# Substitutions in a minibinder against IscA

The target is the Fe-S cluster assembly iron-binding protein IscA from Nocardioides.

Target sequence: MLTLTENARDILRKVPHQPELGPGAGLRISRSQAGDGVFLTSLTHAPRRGDEVLDDDGARVFLGPLAAERYDGGRLDARTDPQGRIEFVVRRAS

Starting binder sequence: MKEEEIRRLREEFFRLAREFRENPERRVEIARKMAEAIVKRMKLAGSSPEEYALQRLILSSIGSSEVGKDPKLREEIGEALRKAFEKYEQ

The two are predicted to dock like this:
Amino acid sequence: MLTLTENARDILRKVPHQPELGPGAGLRISRSQAGDGVFLTSLTHAPRRGDEVLDDDGARVFLGPLAAERYDGGRLDARTDPQGRIEFVVRRAS
Amino acid sequence: MKEEEIRRLREEFFRLAREFRENPERRVEIARKMAEAIVKRMKLAGSSPEEYALQRLILSSIGSSEVGKDPKLREEIGEALRKAFEKYEQ
Repeated sequence: MLTLTENARDILRKVPHQPELGPGAGLRISRSQAGDGVFLTSLTHAPRRGDEVLDDDGARVFLGPLAAERYDGGRLDARTDPQGRIEFVVRRAS
Repeated sequence: MKEEEIRRLREEFFRLAREFRENPERRVEIARKMAEAIVKRMKLAGSSPEEYALQRLILSSIGSSEVGKDPKLREEIGEALRKAFEKYEQ
């Protein structure tokens, strides 16, 4: 099961309260369809059909099937870079 | 009043978001205006850098869903957003 750091949880709990997104919104993690092996993160209004839905006290994460398998046992963190951008990183257990 | 201006800027953002979806030829221009509306609202509200970063992420997510696989358009929109949000740090 994917778990969230305190930073990730704090940021993602704000998302459903944003008027631009709505109360069902969360972070979607999915495999890029470009065949490059890359996983994408994006804020979305709702999960897609077939997503695994995690709800950690109002912080919602939607995992596409490949992401759910790939990041099982991982830990989702959120960081703000020096340019003021939020980046999401999944770390695996050592 | 700040509260009325904030409300007006939110309304402007939603109107621009509709125009963004409906006007593919103007997406860079409209994205810049959307970012400027967010920045003005955040400055008036005294928003934290974390809230500013969240709004930037929201706008980037909206832009990605609409532009598809056009790498030149993505780069141009990204540059316009970056410039607009840099002004917030003044």

All structures and binding outcomes here are computed predictions, and none has been tested by experiment.

## Gly63Leu

Gly63Leu, in the binder's third helix, is predicted to boost binding over the starting design. Neither residue makes steady contact with the target, so the interface offers no explanation. Leucine favors a helix far more than flexible glycine does, and may steady this part of the binder. The variant becomes the baseline.

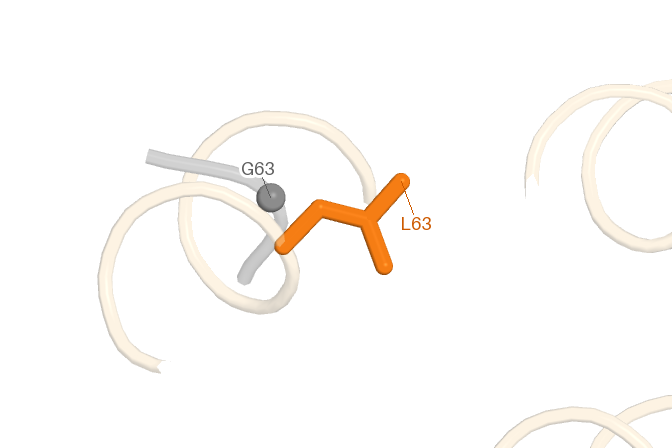
Gly63Leu, with the old side chain gray and the new one orange; target residues are blue in these close-ups, but none is near enough to appear here. These views use one predicted model apiece and draw its polar contacts as dashes; the text counts only contacts that most of the models share.

## Met1Ser

Met1Ser is also predicted to boost binding. The position lies in a loop at the binder's N-terminus, and neither methionine nor the small, polar serine holds a contact with the target. The contacts leave the gain unexplained, and Ser1 joins the baseline.

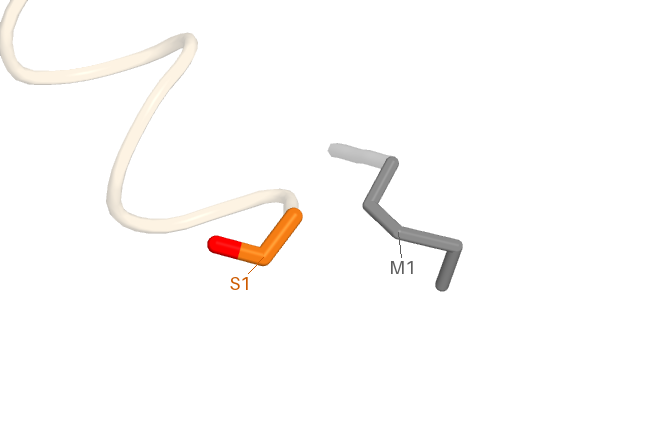
Met1Ser, with no target residue close enough to be drawn.

## Leu54Lys + Leu57Ala

Together, Leu54Lys + Leu57Ala are predicted to diminish binding sharply, and the binder can no longer be placed reliably on the target. In the baseline, both leucines project from helix 3: Leu54 lies against the target's Lys14, and Leu57 against its hydrophobic Leu43, Ile86 and Phe88. Lysine could bring a repelling charge to the first site, while alanine would leave much of the second unfilled. Either could be responsible, and both leucines stay.

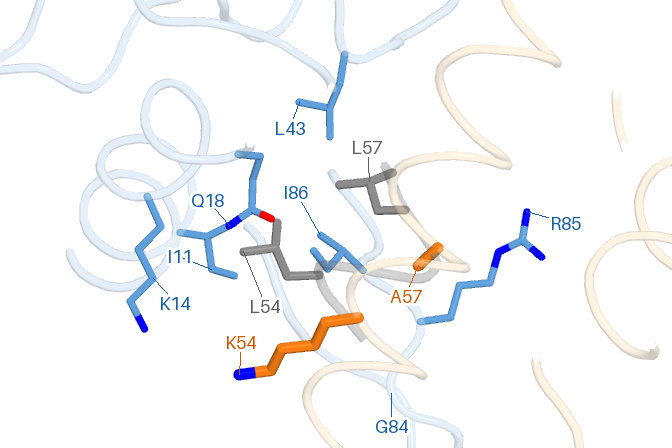
Leu54Lys and Leu57Ala, with target residues including Lys14, Leu43 and Ile86.

## Ala17Arg

Predicted binding gets a boost from Ala17Arg in helix 1. Alanine has no lasting contact with the target, whereas the long arginine reaches across and hydrogen-bonds to the backbone of the target's Glu20. This added polar link to a target loop plausibly accounts for the gain. Arg17 is carried forward.

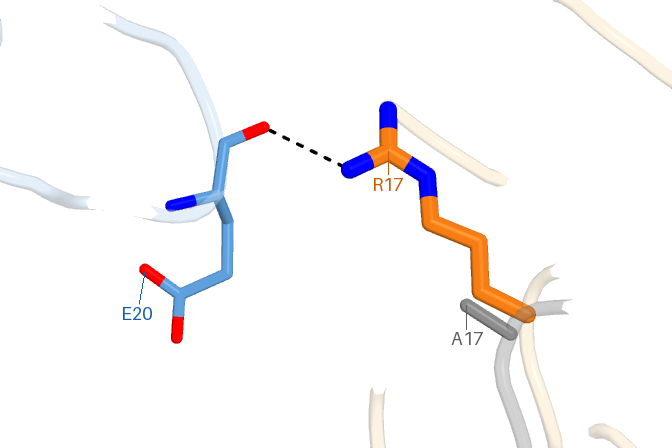
Ala17Arg beside the target's Glu20.

## Gln55Ala + Ser64Ala

The helix 3 pair Gln55Ala + Ser64Ala is predicted to boost binding. Gln55 gives up a hydrogen bond to the target's Gln18, which alanine only grazes, and position 64 has no steady contact before or after.

The surrounding contacts rearrange. The binder's Arg10 and Arg41 now rest against the target's Pro19, and its Ile38 against the target's Glu20. Meanwhile, the binder loses Arg10's salt bridge to Glu20, Phe14's contact with Pro19 and Arg56's hydrogen bond to the backbone of the target's Gln83. A smaller residue at 55 may let the target loop settle more comfortably, though the helix-favoring Ala64 could also contribute. Both enter the baseline.

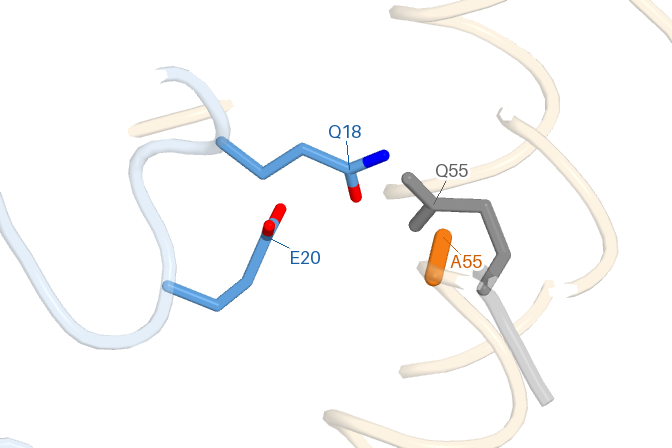
Gln55Ala near the target's Gln18 and Glu20.

## Ser61Ala + Glu89Arg

Ser61Ala + Glu89Arg is predicted to diminish binding greatly, leaving no dependable model of the complex. In the baseline, Ser61 in helix 3 sits against the target's Leu43, and Glu89 in helix 4 just brushes its Gln83. One substitution removes a hydroxyl beside a target strand, and the other reverses a charge at the edge of the interface. Their effects cannot be separated, and neither is kept.

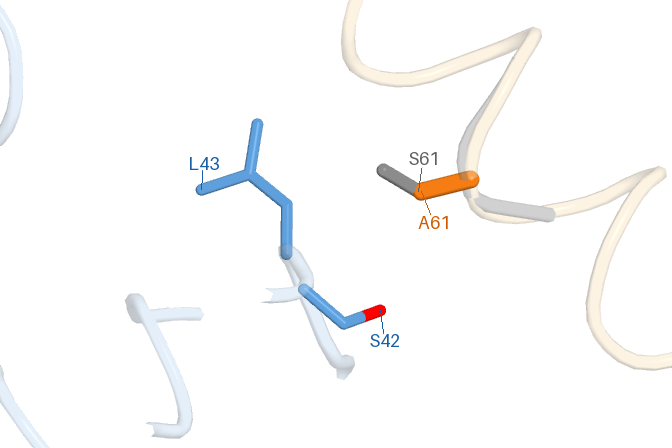
Ser61Ala laid onto the earlier design's pose, with the target's Ser42 and Leu43.

## Met42Gln + Ala55Glu

With Met42Gln + Ala55Glu, predicted binding is strongly diminished. In helix 2, Gln42 loses methionine's faint contact with the target's Gln18. Glu55 puts a negative charge close to the target's Glu20, where alanine was neutral. The binder's Ile58 gains contact with Glu20, but its Ile38 loses that contact, and its Arg10 and Arg41 leave the target's Pro19. Charge repulsion is a likely contributor, though Gln42 may share the blame. The baseline stands.

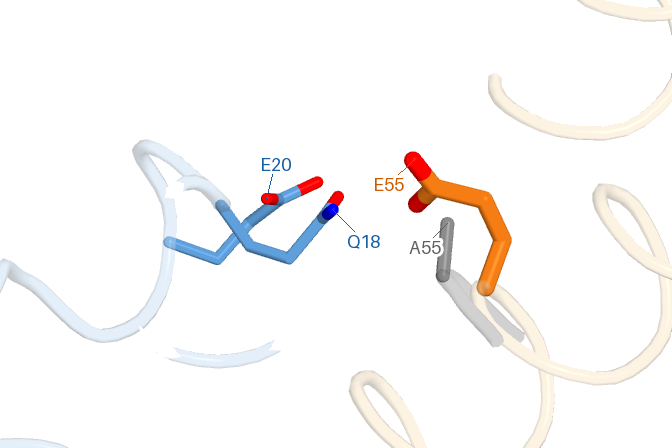
Ala55Glu with the target's Gln18 and Glu20.

## Lys87Glu

Lys87Glu, a charge reversal in helix 4, is predicted to diminish binding substantially. Neither side chain steadily touches the target. Elsewhere, the backbone of the binder's Glu51 loses its hydrogen bond to the target's Gln18, and the binder's Leu54 meets Gln18 instead. These small changes do not readily explain so large a loss. Lys87 is retained.

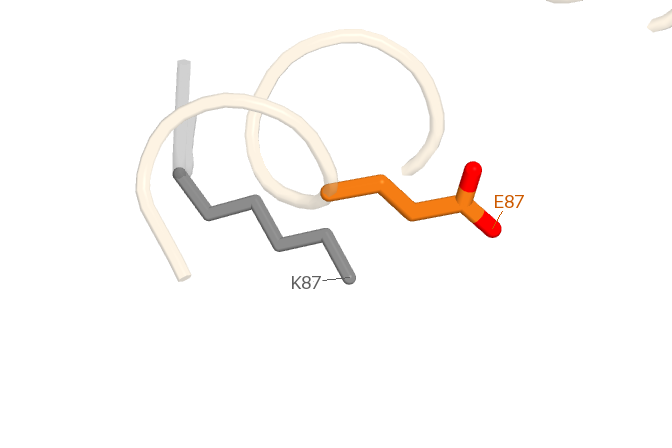
Lys87Glu, with the old binder laid onto the new pose and no target residue near enough to show.

## Arg17Tyr + Glu51Ala

A large drop in predicted binding follows Arg17Tyr + Glu51Ala. Arg17 only skims the target's Glu20 in this baseline, and Glu51, in helix 3, hydrogen-bonds through its backbone to the target's Gln18. Neither replacement keeps a steady contact, and the binder's Phe14 also comes away from Glu20. Alanine has the same backbone groups as glutamate, so the lost hydrogen bond suggests a change in local positioning. The loss cannot be assigned to either substitution, and both are discarded.

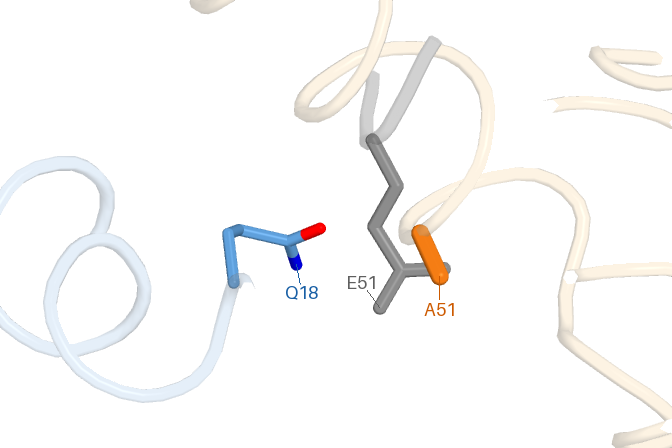
Glu51Ala next to the target's Gln18.

## Leu54Trp + Glu89Asp

Leu54Trp + Glu89Asp is predicted to diminish binding severely. Leu54 now nestles among the target's Lys14, Val15 and Ile86, whereas tryptophan lies against Ile11 and Lys14. The shorter Asp89 loses glutamate's light touch on the target's Gln83.

The whole binder shifts. Its Arg17 finds the backbone of the target's Leu43, but its Ala53 leaves the target's Ile86 and its Glu51 no longer bonds to the target's Gln18. The bulky indole ring may not fit where leucine does, although Asp89 is not ruled out. The baseline is unchanged.

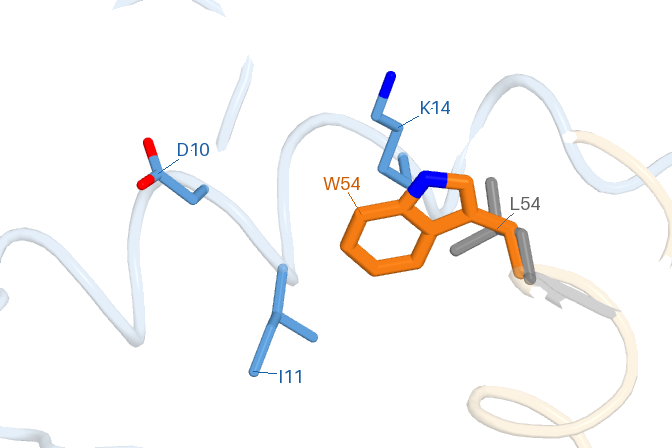
Leu54Trp, with the old binder laid onto the new pose, near the target's Asp10, Ile11 and Lys14.

## Ser60Ala

Ser60Ala leaves predicted binding essentially unchanged. Although it lies in helix 3, neither residue makes steady contact with the target, so the hydroxyl appears dispensable. With nothing gained, the baseline keeps Ser60.

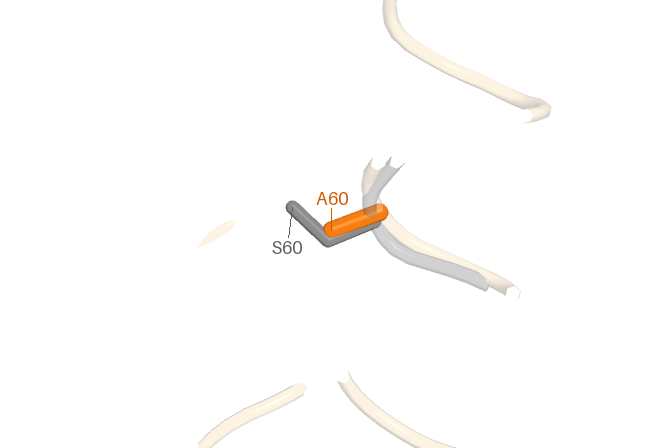
Ser60Ala, with no target residue within drawing range.

## Glu51Phe

Glu51Phe is predicted to diminish binding. The ring lies against the target's Lys14, but the backbone hydrogen bond to its Gln18 disappears, and the binder's Leu54 trades the target's Val15 for Gln18. Nonpolar contact seems a poor exchange for an acidic residue in this polar, positively charged neighborhood. Phenylalanine is not adopted.

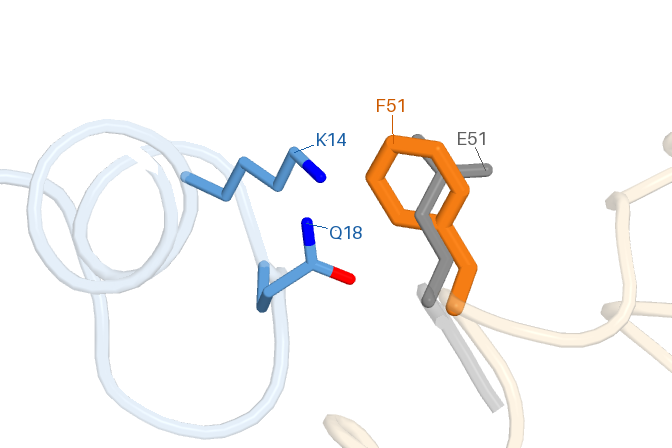
Glu51Phe with the target's Lys14 and Gln18.

## Leu54Tyr

On its own, Leu54Tyr is predicted to diminish binding steeply. Tyrosine keeps leucine's contact with the target's Lys14 but loses Val15 and Ile86, and the binder again shifts. New hydrogen bonds from the binder's Arg10 and Arg17 to the target backbone do not compensate. The binder's Glu50 loses its salt bridge to Lys14, its Glu51 lets go of the target's Gln18, and its Ala53 leaves Ile86.

The resemblance to the tryptophan variant suggests that this site suits a branched aliphatic side chain better than a large aromatic one. Leu54 stays.

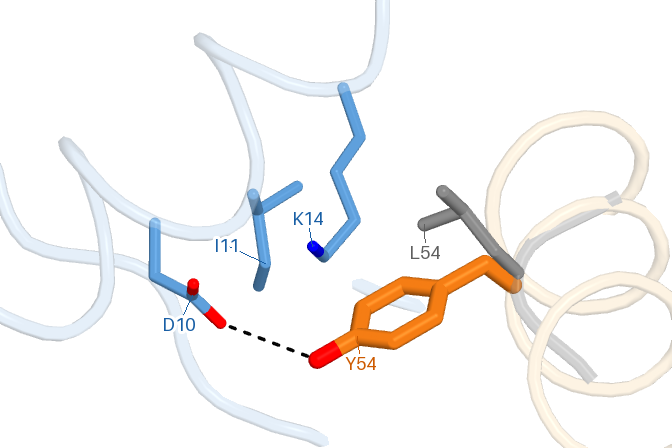
Leu54Tyr, with the old binder laid onto the new pose, beside the target's Asp10, Ile11 and Lys14.

## Phe13Tyr

Adding a hydroxyl in helix 1 through Phe13Tyr is predicted to diminish binding. Both rings lie against the target's Glu20, but the binder's neighboring Phe14 loses its own contact there, and its Glu51 loses the hydrogen bond to the target's Gln18. The hydroxyl gains no bond to the target and may nudge the loop out of place. Phe13 remains.

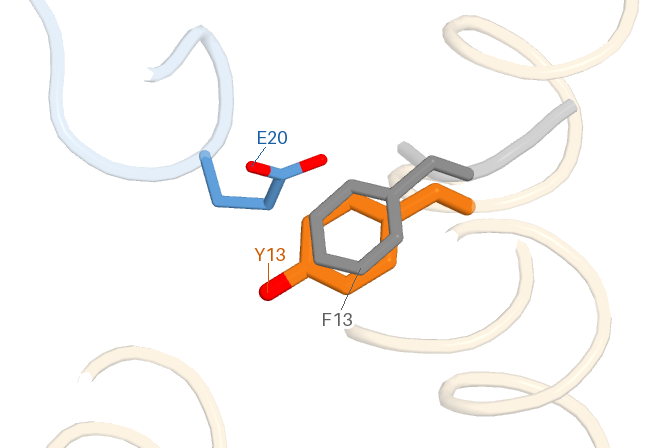
Phe13Tyr against the target's Glu20.

## Ile38Tyr

Ile38Tyr, in helix 2, is predicted to diminish binding heavily. Tyrosine preserves isoleucine's contact with the target's Glu20 and even adds a hydrogen bond to it. However, the binder's Arg41, Glu51 and Leu54 lose contacts with the target's Pro19, Gln18 and Val15, respectively. A new hydrogen bond can come at a net cost, here probably because the larger ring disturbs the fit around it. The baseline keeps Ile38.

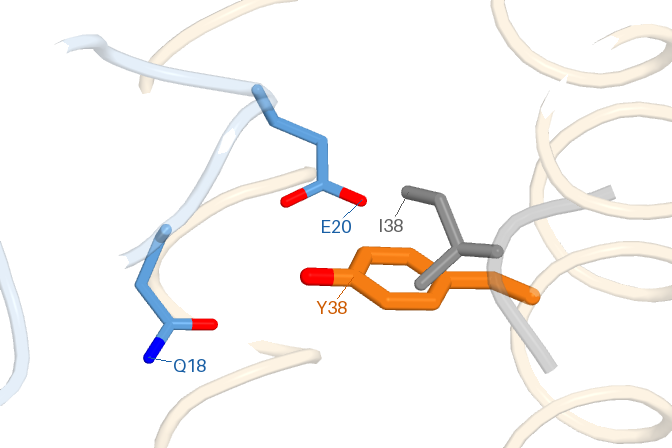
Ile38Tyr with the target's Gln18 and Glu20.

## Ala55Leu

Predicted binding is greatly diminished by Ala55Leu. Alanine grazes the target's Gln18, and leucine adds only a glancing contact with its Glu20. The binder's Phe14 and Leu54 pick up contacts on the same loop, but its Ile38 leaves Glu20, its Arg41 leaves the target's Pro19, and its Glu50 loses the salt bridge to the target's Lys14.

The Ile38 and Arg41 contacts are also absent with glutamine or glutamate at 55. Since leucine is uncharged, size itself seems to matter. Ala55 is retained.

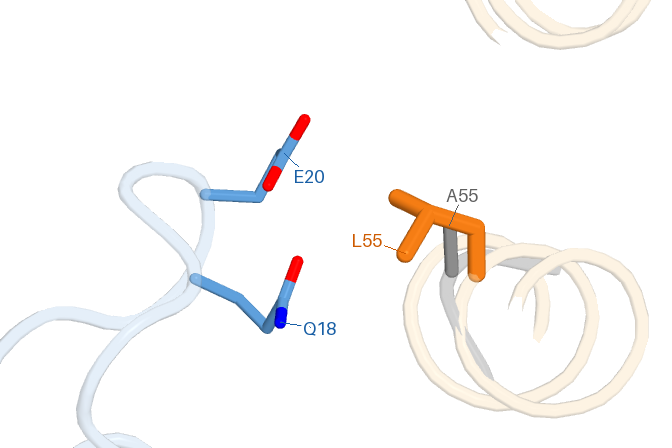
Ala55Leu near the target's Gln18 and Glu20.

## Glu51Asp + Ser61Asn

Glu51Asp + Ser61Asn is predicted to boost binding. Asp51 forms a salt bridge with the target's Lys14 in place of glutamate's backbone hydrogen bond to its Gln18. Where Ser61 simply touches the target's Leu43, Asn61 hydrogen-bonds to that residue's backbone and rests against the target's Ser42. An amide is well suited to pairing with a strand's exposed backbone. Either new interaction could underlie the gain, and both substitutions pass into the baseline.

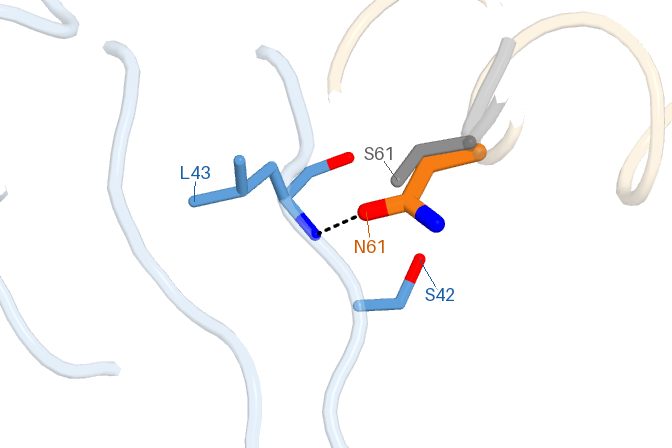
Ser61Asn beside the target's Ser42 and Leu43.

## Asp51Val

Asp51Val is predicted to diminish binding. Valine cannot form the salt bridge and only brushes the target's Lys14 and Gln18, while the binder's Leu54 gains a contact with Gln18. Along with the phenylalanine and alanine variants, this points to a preference for an acidic residue at 51. Asp51 stays.

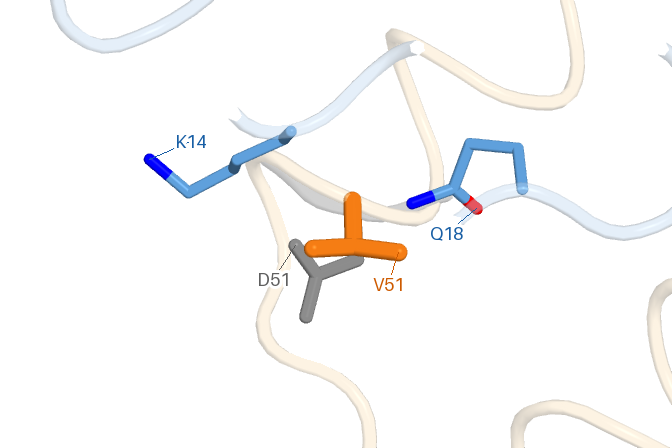
Asp51Val with the target's Lys14 and Gln18.

## The final design

The best design overall carries Met1Ser + Ala17Arg + Glu51Asp + Gln55Ala + Ser61Asn + Gly63Leu + Ser64Ala. It is predicted to bind far better than the starting design, and its interface is modelled with confidence.

Final binder sequence: SKEEEIRRLREEFFRLRREFRENPERRVEIARKMAEAIVKRMKLAGSSPEDYALARLILSNILASEVGKDPKLREEIGEALRKAFEKYEQ

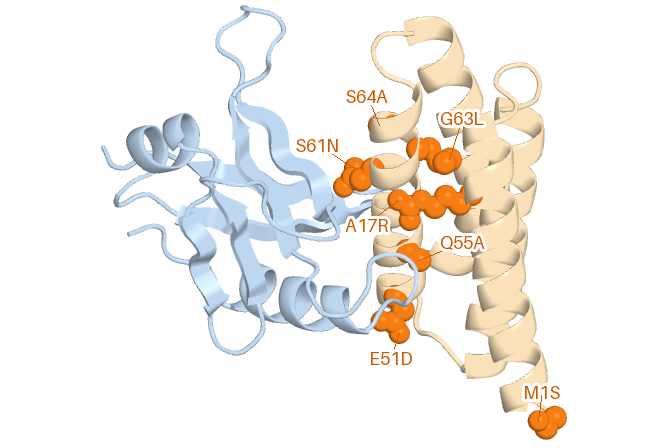
The final complex, with the target pale blue, the binder pale orange and side chains that differ from the start as orange spheres.

## What this target wants from a binder

The predictions favor a nonpolar core on the binder's helix 3. Leu54 fits among the target's Lys14, Val15 and Ile86, and Leu57 covers its Leu43, Ile86 and Phe88. The binder's Ala53 adds contact with Ile86, while its Ile58 and Ile62 meet the target's Leu21. Polar partners flank this core: acidic residues at binder positions 50 and 51 for the target's Lys14, and asparagine at 61 for the backbone of its Leu43.

Around the target's Pro19 and Glu20, the models favor a close-fitting cradle of the binder's Phe13, Phe14 and Ile38, with arginines at 10, 17 and 41. Arg17 bonds to the backbone of Glu20, and Arg41 pairs with its charge. Binder position 55 does best with a small alanine.

The predictions disfavor large aromatics at binder position 54, tyrosine at 13 or 38, bulk at 55 and nonpolar residues at 51. A negative charge near the target's Glu20 and the loss of the binder's Leu57 also look risky, though each is tested only in a pair. Positions without steady contact matter too: the models prefer serine at 1, leucine at 63 and lysine over glutamate at 87.